# A nanobody against a thioredoxin-like fold protein from Acidobacteriota

The starting design was a 115-residue nanobody, modelled lying across a strand and two neighbouring loops of its target, a thioredoxin-like fold domain-containing protein from Acidobacteriota. All structures and binding outcomes here came out of a model, and none was measured.

Target sequence: MAYFSDPDARVLADRLQSLQSPVRLTFFTQSLDCESCPATKGILDGLAAASPLVTVDEHDLLLDKGLAETMGIERAPAVAVVGETDPGVRFYGAPEGYELVSLLDAILAVSANDSGLSATTRQRLVGLTEALHLQVFSTPT

Starting nanobody: EVQLVESGGGLVQAGESLRLSCAASGSISGIRYMGWYRQPPGKQREGVAAISSDGVTIYAESVKGRFAISKANAKNTVYLQMNSLRPEDTAVYYCKVVTRGPTYWGQGTQVTVSS

In silico complex, binder last:
Amino acid sequence: MAYFSDPDARVLADRLQSLQSPVRLTFFTQSLDCESCPATKGILDGLAAASPLVTVDEHDLLLDKGLAETMGIERAPAVAVVGETDPGVRFYGAPEGYELVSLLDAILAVSANDSGLSATTRQRLVGLTEALHLQVFSTPT
Amino acid sequence: EVQLVESGGGLVQAGESLRLSCAASGSISGIRYMGWYRQPPGKQREGVAAISSDGVTIYAESVKGRFAISKANAKNTVYLQMNSLRPEDTAVYYCKVVTRGPTYWGQGTQVTVSS
């Protein structure tokens, strides 16, 4: 079930061409009673299809409570953007609209941190790390 | 490649039981959890039950106490025992297997419960 049109998928691939290091999208779904979880998975699968350096690592919030607690995740859908280490970047809800842009920026920033960065990119990553547990609310529209 | 194949569906009367099975056509490694979903006529697909590799189970409130999910680890097979079936359980039932890598879905099996 492809979430993105062919033109949109190409835009994503173009944006993700600059990735230098792998990024894991650790996704917490909820198998029961989660209306926005399918759309979130579709978005993440589209991002993974746009770059071989992006992977989706799916967990269920209720079945993997231990990992969820370790990562500070209390609701679904949730996405953690993880490089070599976990910088604490979290997204909640389906990342549509401007939240997709924010997710893409986080992916790029996390990848850039792992590969040795420009000064501008390093400044952005320091801000992300210091904002540990930042929750980015999105609304499905 | 790997395909999930559901079996055990059919037509039954209210109050009867069915047991669904879901088996992989090939080898699957890295399973995190497996589950059953259903799509009632004219409705969205909804979760029914899921079981983790460690055996933790969850159930939709509408089936708790009537349905039981189980697995056979050596065969990468998941089962759904459906007891005390009701007409509202009528749906296409799908199995899902989530691994450390891909997620797999079955093609679905029809369950029809007549009153």
């Amino acid at each position: 079930m492809a979430y993105f049109s062919d033109p949109d998928a190409r835009v994503l691939a173009d944006r993700l061409q600059s990735l230098q290091s792998p990024v894991r999208l650790t996704f917490f779904t909820q198998s029961l009673d989660c209306e926005s979880c399918p759309a979130t998975k579709g978005i993440l699968d589209g991002l993974a299809a746009a770059s071989p350096l992006v992977t989706v690592d799916e967990h269920d919030l209720l079945l993997d409570k231990g990992l969820a607690e370790t990562m500070g995740i209390e609701r679904a859908p949730a996405v953690a953007v993880v490089g070599e280490t976990d910088p604490g970047v979290r997204f909640y809800g389906a990342p549509e609209g401007y939240e997709l842009v924010s997710l893409l920026d986080a992916i790029l920033a996390v990848s850039a941190n792992d590969s040795g960065l420009s000064a501008t990119t390093r400044q952005r990553l320091v801000g992300l790390t210091e904002a540990l547990h930042l929750q980015v609310f999105s609304t499905p529209t | 490649e790997v395909q999930l194949v559901e079996s055990g569906g059919g037509l039954v009367q209210a109050g009867e039981s069915l047991r669904l099975s879901c088996a992989a056509s090939g080898s699957i490694s890295g399973i995190r959890y497996m589950g059953w979903y259903r799509q009632p006529p004219g409705k969205q697909r909804e979760g029914v039950a899921a079981i983790s590799s460690d055996g933790v189970t969850i159930y939709a409130e509408s089936v708790k106490g009537r349905f039981a999910i189980s697995k056979a680890n050596a065969k990468n097979t998941v089962y759904l025992q459906m007891n005390s079936l009701r007409p509202e359980d009528t749906a296409v039932y799908y199995c899902k297997v989530v691994t450390r890598g891909p997620t797999y879905w079955g093609q679905g099996t029809q369950v029809t419960v007549s009153s």

Numbering runs sequentially along each chain, with no antibody scheme applied. In the binder's CDR1, Arg32 formed a salt bridge with target Asp57 and a hydrogen bond with His59, while Tyr33 hydrogen-bonded to Glu58 and lay against His59, Asp60 and Leu63. From CDR3, Lys96, Val98 and Thr103 converged on target Glu58, with Thr103 also reaching Lys41 on a helix. CDR2 residues Ser52, Val56 and Ile58 gathered around target Leu63, and Ile58 also met Leu32 and Leu62. Framework Tyr37 hydrogen-bonded to target Ser31.

Every substitution below was in the binder, and each mutant was compared with the working design, the best one up to that point.

## CDR3 and the target strand

The first mutant combined tyrosine 33 to arginine, arginine 100 to proline and glycine 101 to histidine, and came out behind in the prediction. Tyr33 had been well embedded in the interface, whereas Arg100 and Gly101 had only grazed the strand near target Val56. The model could not place the mutant reliably, and no single substitution could be blamed.

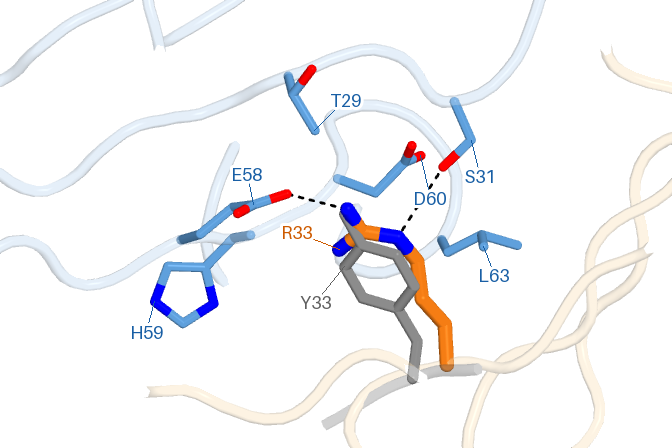
Tyrosine 33 to arginine near target Glu58, His59, Asp60 and Leu63, with the old side chain gray, the new one orange and target residues blue. Dashes in these pictures mark polar contacts in a single prediction; the text goes by what most predictions agree on, which may be fewer bonds.

Arginine 100 to lysine with glycine 101 to leucine also fell behind in the prediction. Its pose was uncertain, and the faint original contacts explained little. Lysine kept the positive charge, but glycine permits backbone angles that leucine disfavors, so the loop's shape may have suffered.

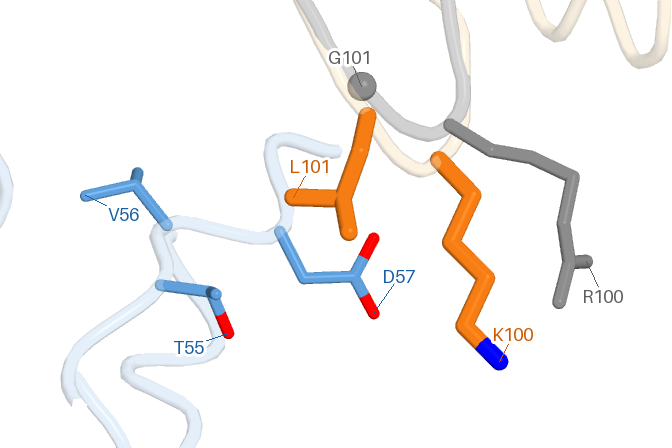
Arginine 100 to lysine and glycine 101 to leucine beside target Thr55, Val56 and Asp57.

On its own, arginine 100 to tyrosine came out behind in the prediction. No dependable pose emerged. Arg100 had only brushed target Val56 and Asp57, so its contribution may have been a looser attraction to this acidic strand, or support for the CDR3 conformation.

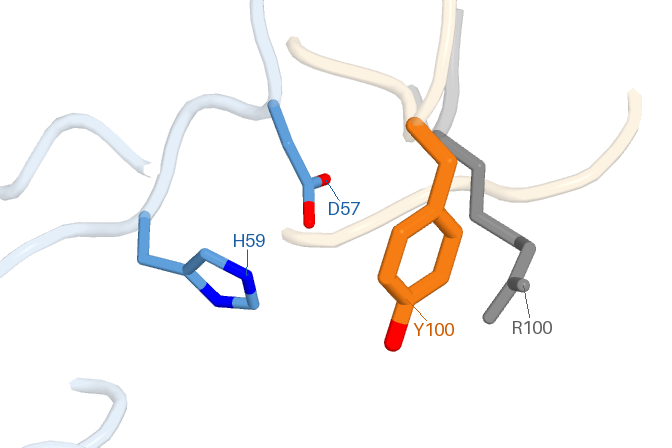
Arginine 100 to tyrosine, overlaid on the earlier pose near target Asp57 and His59.

## CDR2 and the leucine loops

The prediction put valine 56 to serine with glycine 101 to arginine far behind. Binder Val56 had rested against target Leu63, and a small polar serine would be expected to cover a leucine less well. However, the glycine was replaced too and the mutant had no settled placement, leaving the cause open.

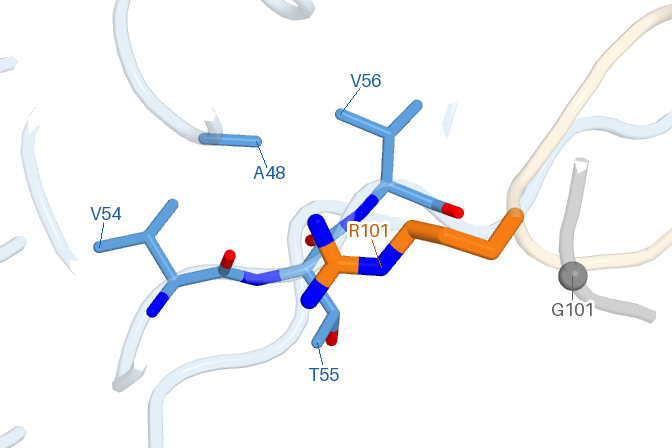
Glycine 101 to arginine, overlaid on the earlier pose near target Ala48, Val54, Thr55 and Val56.

Threonine 57 to proline, paired with isoleucine 58 to tyrosine, landed far behind in the prediction. Thr57 had made no lasting target contact, but Ile58 had nestled among target Leu32, Leu62 and Leu63. With no trustworthy pose to inspect, crowding by the ring and backbone strain from proline were both plausible.

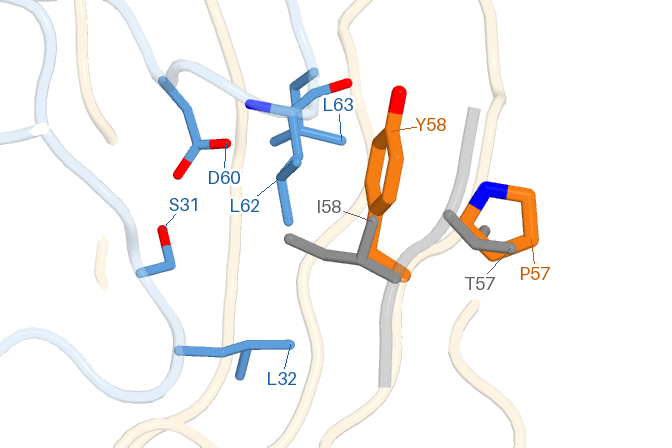
Threonine 57 to proline and isoleucine 58 to tyrosine, overlaid on the earlier pose near target Leu32, Leu62 and Leu63.

Serine 52 to proline alone came out far behind in the prediction. The serine had sat against target Leu63, and the mutant could not be positioned with confidence. Proline restricts the backbone and has no hydrogen-bond donor, either of which could have unsettled this part of CDR2.

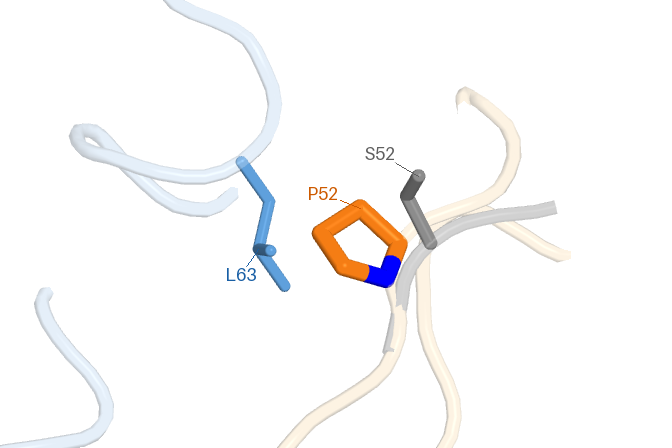
Serine 52 to proline, overlaid on the earlier pose beside target Leu63.

Alanine 50 to leucine came out ahead in the prediction. Alanine had scarcely reached target Ser31 and Leu63, whereas leucine pressed against both and added Leu32. The longer nonpolar side chain probably filled spare room between the two target loops. This mutant became the working design.

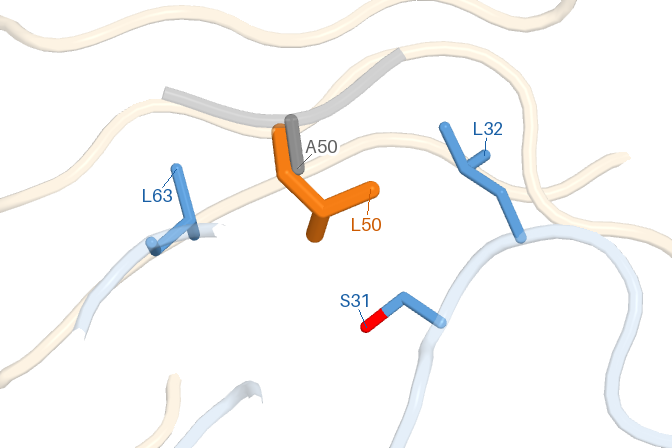
Alanine 50 to leucine among target Ser31, Leu32 and Leu63.

## Where CDR1 meets CDR2

Tyrosine 33 to alanine together with leucine 50 to phenylalanine dropped far behind in the prediction. Alanine could not reproduce the tyrosine's hydrogen bond to target Glu58 or its broad surface, and phenylalanine may have been too bulky for the space beside target Leu32 and Leu63. The pose was too uncertain to support either explanation.

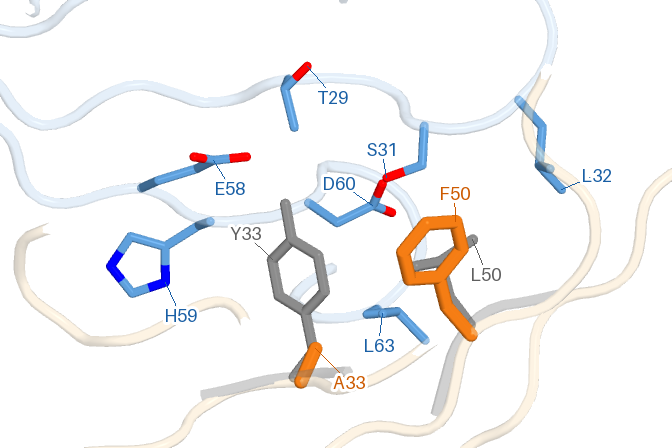
Tyrosine 33 to alanine and leucine 50 to phenylalanine, overlaid on the earlier pose near target Leu32, Glu58 and Leu63.

With tyrosine 33 to asparagine as its only substitution, the next mutant was far behind in the prediction. Asn33 still met target Leu63, but the hydrogen bond to Glu58 and the contacts with His59 and Asp60 were gone. The shorter side chain apparently gave up the strand with nothing to compensate.

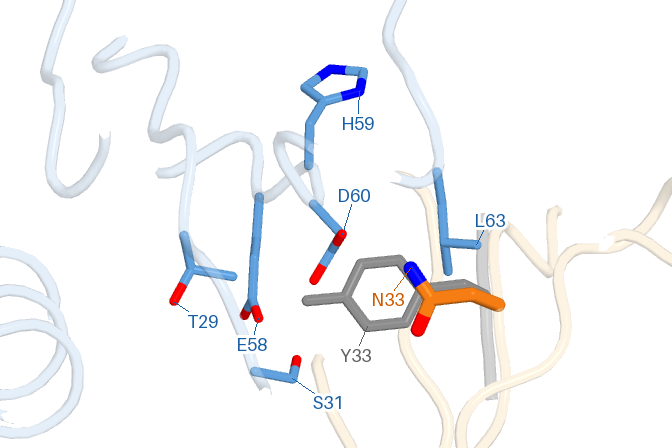
Tyrosine 33 to asparagine near target Glu58, His59, Asp60 and Leu63.

Tyrosine 33 to glycine plus valine 98 to leucine likewise finished far behind in the prediction. Both original residues had contacted target Glu58, so that site was altered from two sides. The model found no reliable arrangement, and the effects could not be separated.

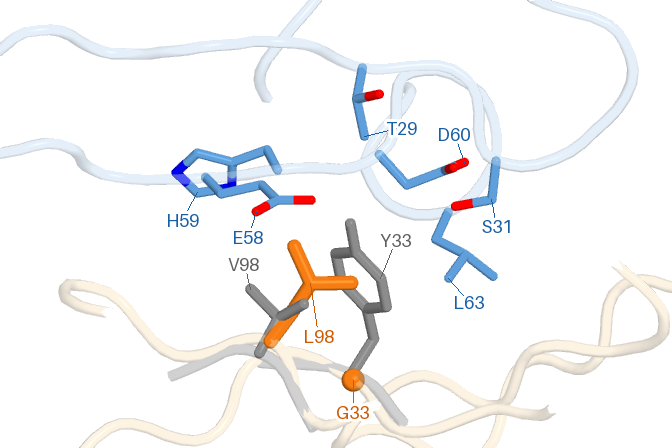
Tyrosine 33 to glycine and valine 98 to leucine, overlaid on the earlier pose near target Glu58, His59 and Asp60.

Combining tyrosine 33 to asparagine with serine 52 to asparagine put the mutant ahead in the prediction. Asn33 again kept only the contact with target Leu63. Ser52 had been at the edge of contact with that leucine in the working design, but Asn52 lay against it and hydrogen-bonded to its backbone.

Since Asn33 alone had fared so poorly, Asn52 made the difference between those two mutants, probably because its amide could reach a backbone group that serine could not. Asn52 was never tried alongside Tyr33, so whether Asn33 itself helped remained unknown. Both asparagines were carried forward.

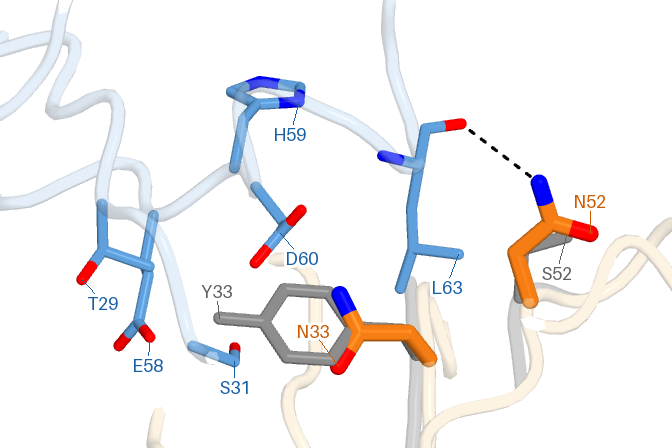
Tyrosine 33 to asparagine and serine 52 to asparagine near target Glu58, Asp60 and Leu63.

A mutant carrying serine 29 to phenylalanine, leucine 50 to alanine and valine 56 to tyrosine moved ahead in the prediction. Position 29 had no persistent target contact before or after. Restoring Ala50 weakened the contacts with target Ser31 and Leu63, while Tyr56 settled against Leu63, which the valine by then only skimmed. The ring may have supplied the coverage that Leu50 had given, though no substitution was isolated. All three entered the working design.

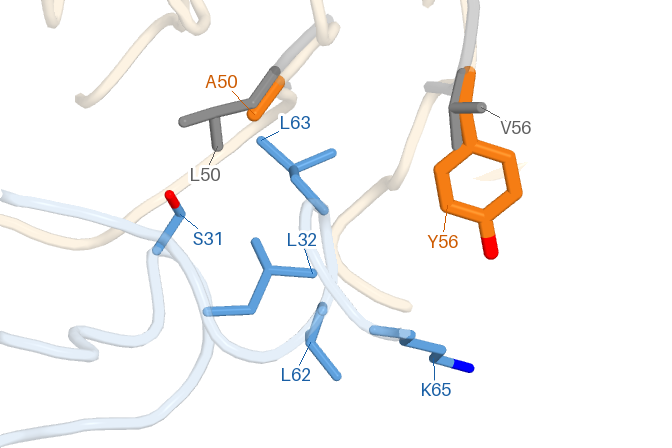
Leucine 50 to alanine and valine 56 to tyrosine near target Ser31, Leu32, Leu62, Leu63 and Lys65.

## CDR1 and the acidic strand

Arginine 32 to asparagine with tyrosine 59 to phenylalanine came out far behind in the prediction. In the working design, Arg32 formed a salt bridge with target Asp57, hydrogen-bonded to the Glu58 backbone and lay along His59. Short, neutral Asn32 only grazed Glu58 and His59. Binder position 59 stayed in marginal contact with target Leu32, making the lost arginine the likelier cause.

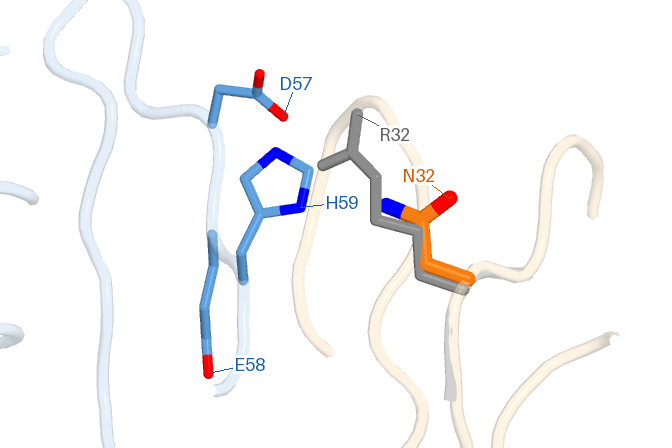
Arginine 32 to asparagine beside target Asp57, Glu58 and His59.

The prediction also placed arginine 32 to tyrosine with tyrosine 59 to tryptophan far behind. Tyr32 kept the contact with target His59 but neither polar bond, and Trp59 only brushed target Leu32. A new hydrogen bond from binder Asn33 to target Asp64 did not make up the deficit. Bulk seemed a poor substitute for arginine's charge and reach, although position 59 had again changed too.

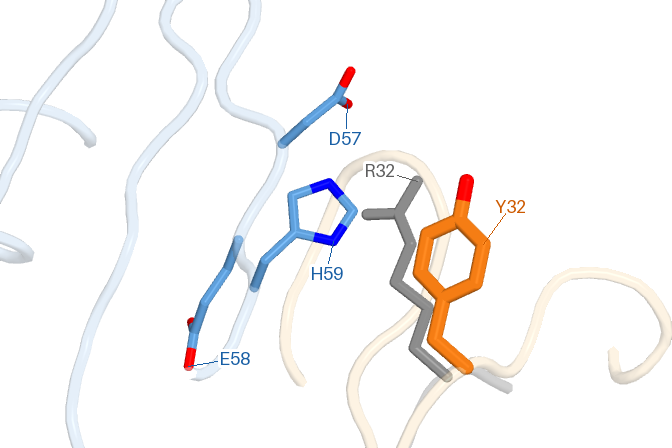
Arginine 32 to tyrosine beside target Asp57, Glu58 and His59.

## Around target Leu63, Glu58 and Ser31

Returning asparagine 52 to serine left the mutant behind in the prediction. Serine still touched target Leu63 but lost the hydrogen bond to its backbone. This single substitution supported the inference that the bond mattered, even with Tyr56 present.

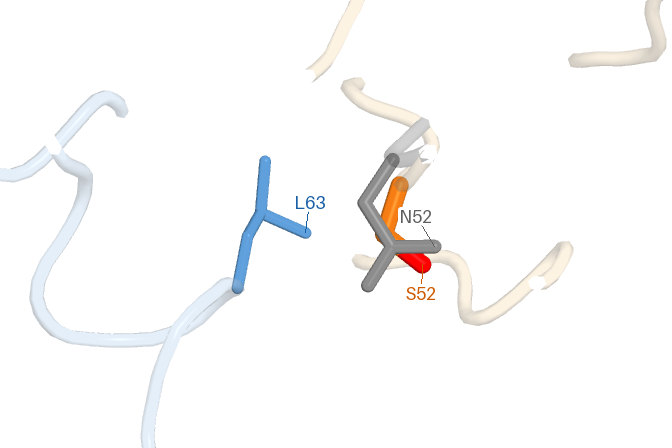
Asparagine 52 to serine beside target Leu63.

Threonine 103 to proline came out behind in the prediction. Threonine had hydrogen-bonded to target Lys41 and Glu58, while proline made only glancing contact with them. A hydroxyl can both donate and accept hydrogen bonds, which probably suited this oppositely charged pair, though proline's rigidity may also have counted.

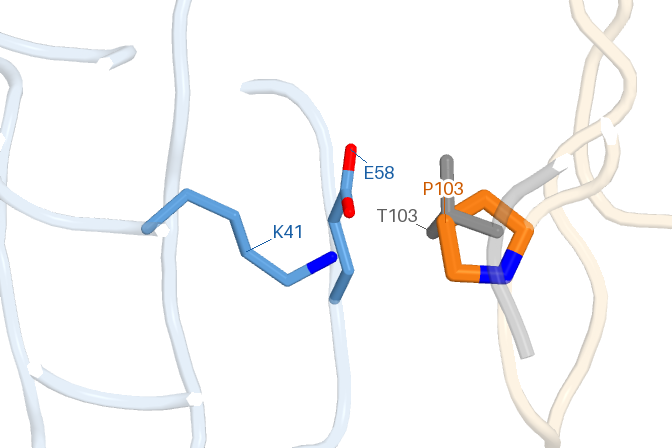
Threonine 103 to proline beside target Lys41 and Glu58.

Alanine 50 to glycine came out about level in the prediction. The faint contact with target Leu63 remained, while the one with Ser31 disappeared, as did binder Tyr37's hydrogen bond to Ser31. Neither loss seemed to matter much in this setting. The working design kept Ala50.

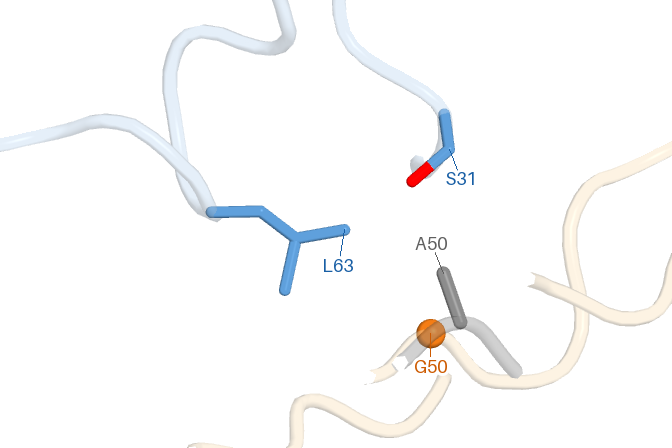
Alanine 50 to glycine near target Ser31 and Leu63.

## What this target wants from a binder

The best design overall carried serine 29 to phenylalanine, tyrosine 33 to asparagine, serine 52 to asparagine and valine 56 to tyrosine. It came out far ahead of the start in the prediction, with a confidently modelled interface.

Final nanobody: EVQLVESGGGLVQAGESLRLSCAASGSIFGIRNMGWYRQPPGKQREGVAAINSDGYTIYAESVKGRFAISKANAKNTVYLQMNSLRPEDTAVYYCKVVTRGPTYWGQGTQVTVSS

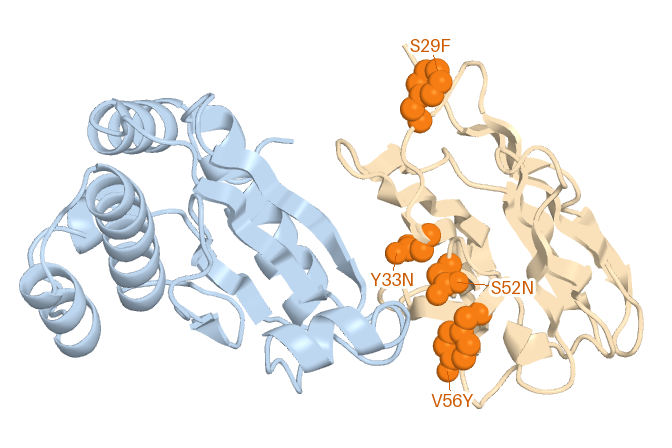
The final complex, with the target pale blue, the binder pale orange and side chains that differ from the start as orange spheres.

Along the target's acidic strand, the predictions favored charged and polar partners: a long, positive Arg32 for Asp57, and Thr103's hydroxyl between Glu58 and Lys41. Binder Lys96 and Val98 also met Glu58, through a salt bridge and packing respectively, though neither was tested alone.

At the leucine loops, the predictions favored covering target Leu63 while hydrogen-bonding to its backbone. Binder Asn52 supplied that bond and had the clearest support, with Asn33, Tyr56 and the nonpolar Ile58 surrounding the leucine. Position 50 depended on context: leucine helped early, but alanine or glycine sufficed later. Phe29 had no demonstrated role.

The predictions argued against proline at binder positions 52 and 103, and against shrinking Tyr33 without Asn52 in place. Every mutant that replaced Arg32, Ile58, Arg100 or Gly101 also fell behind, although only Arg100 was changed alone, and it showed that even a residue with little target contact could be costly to replace.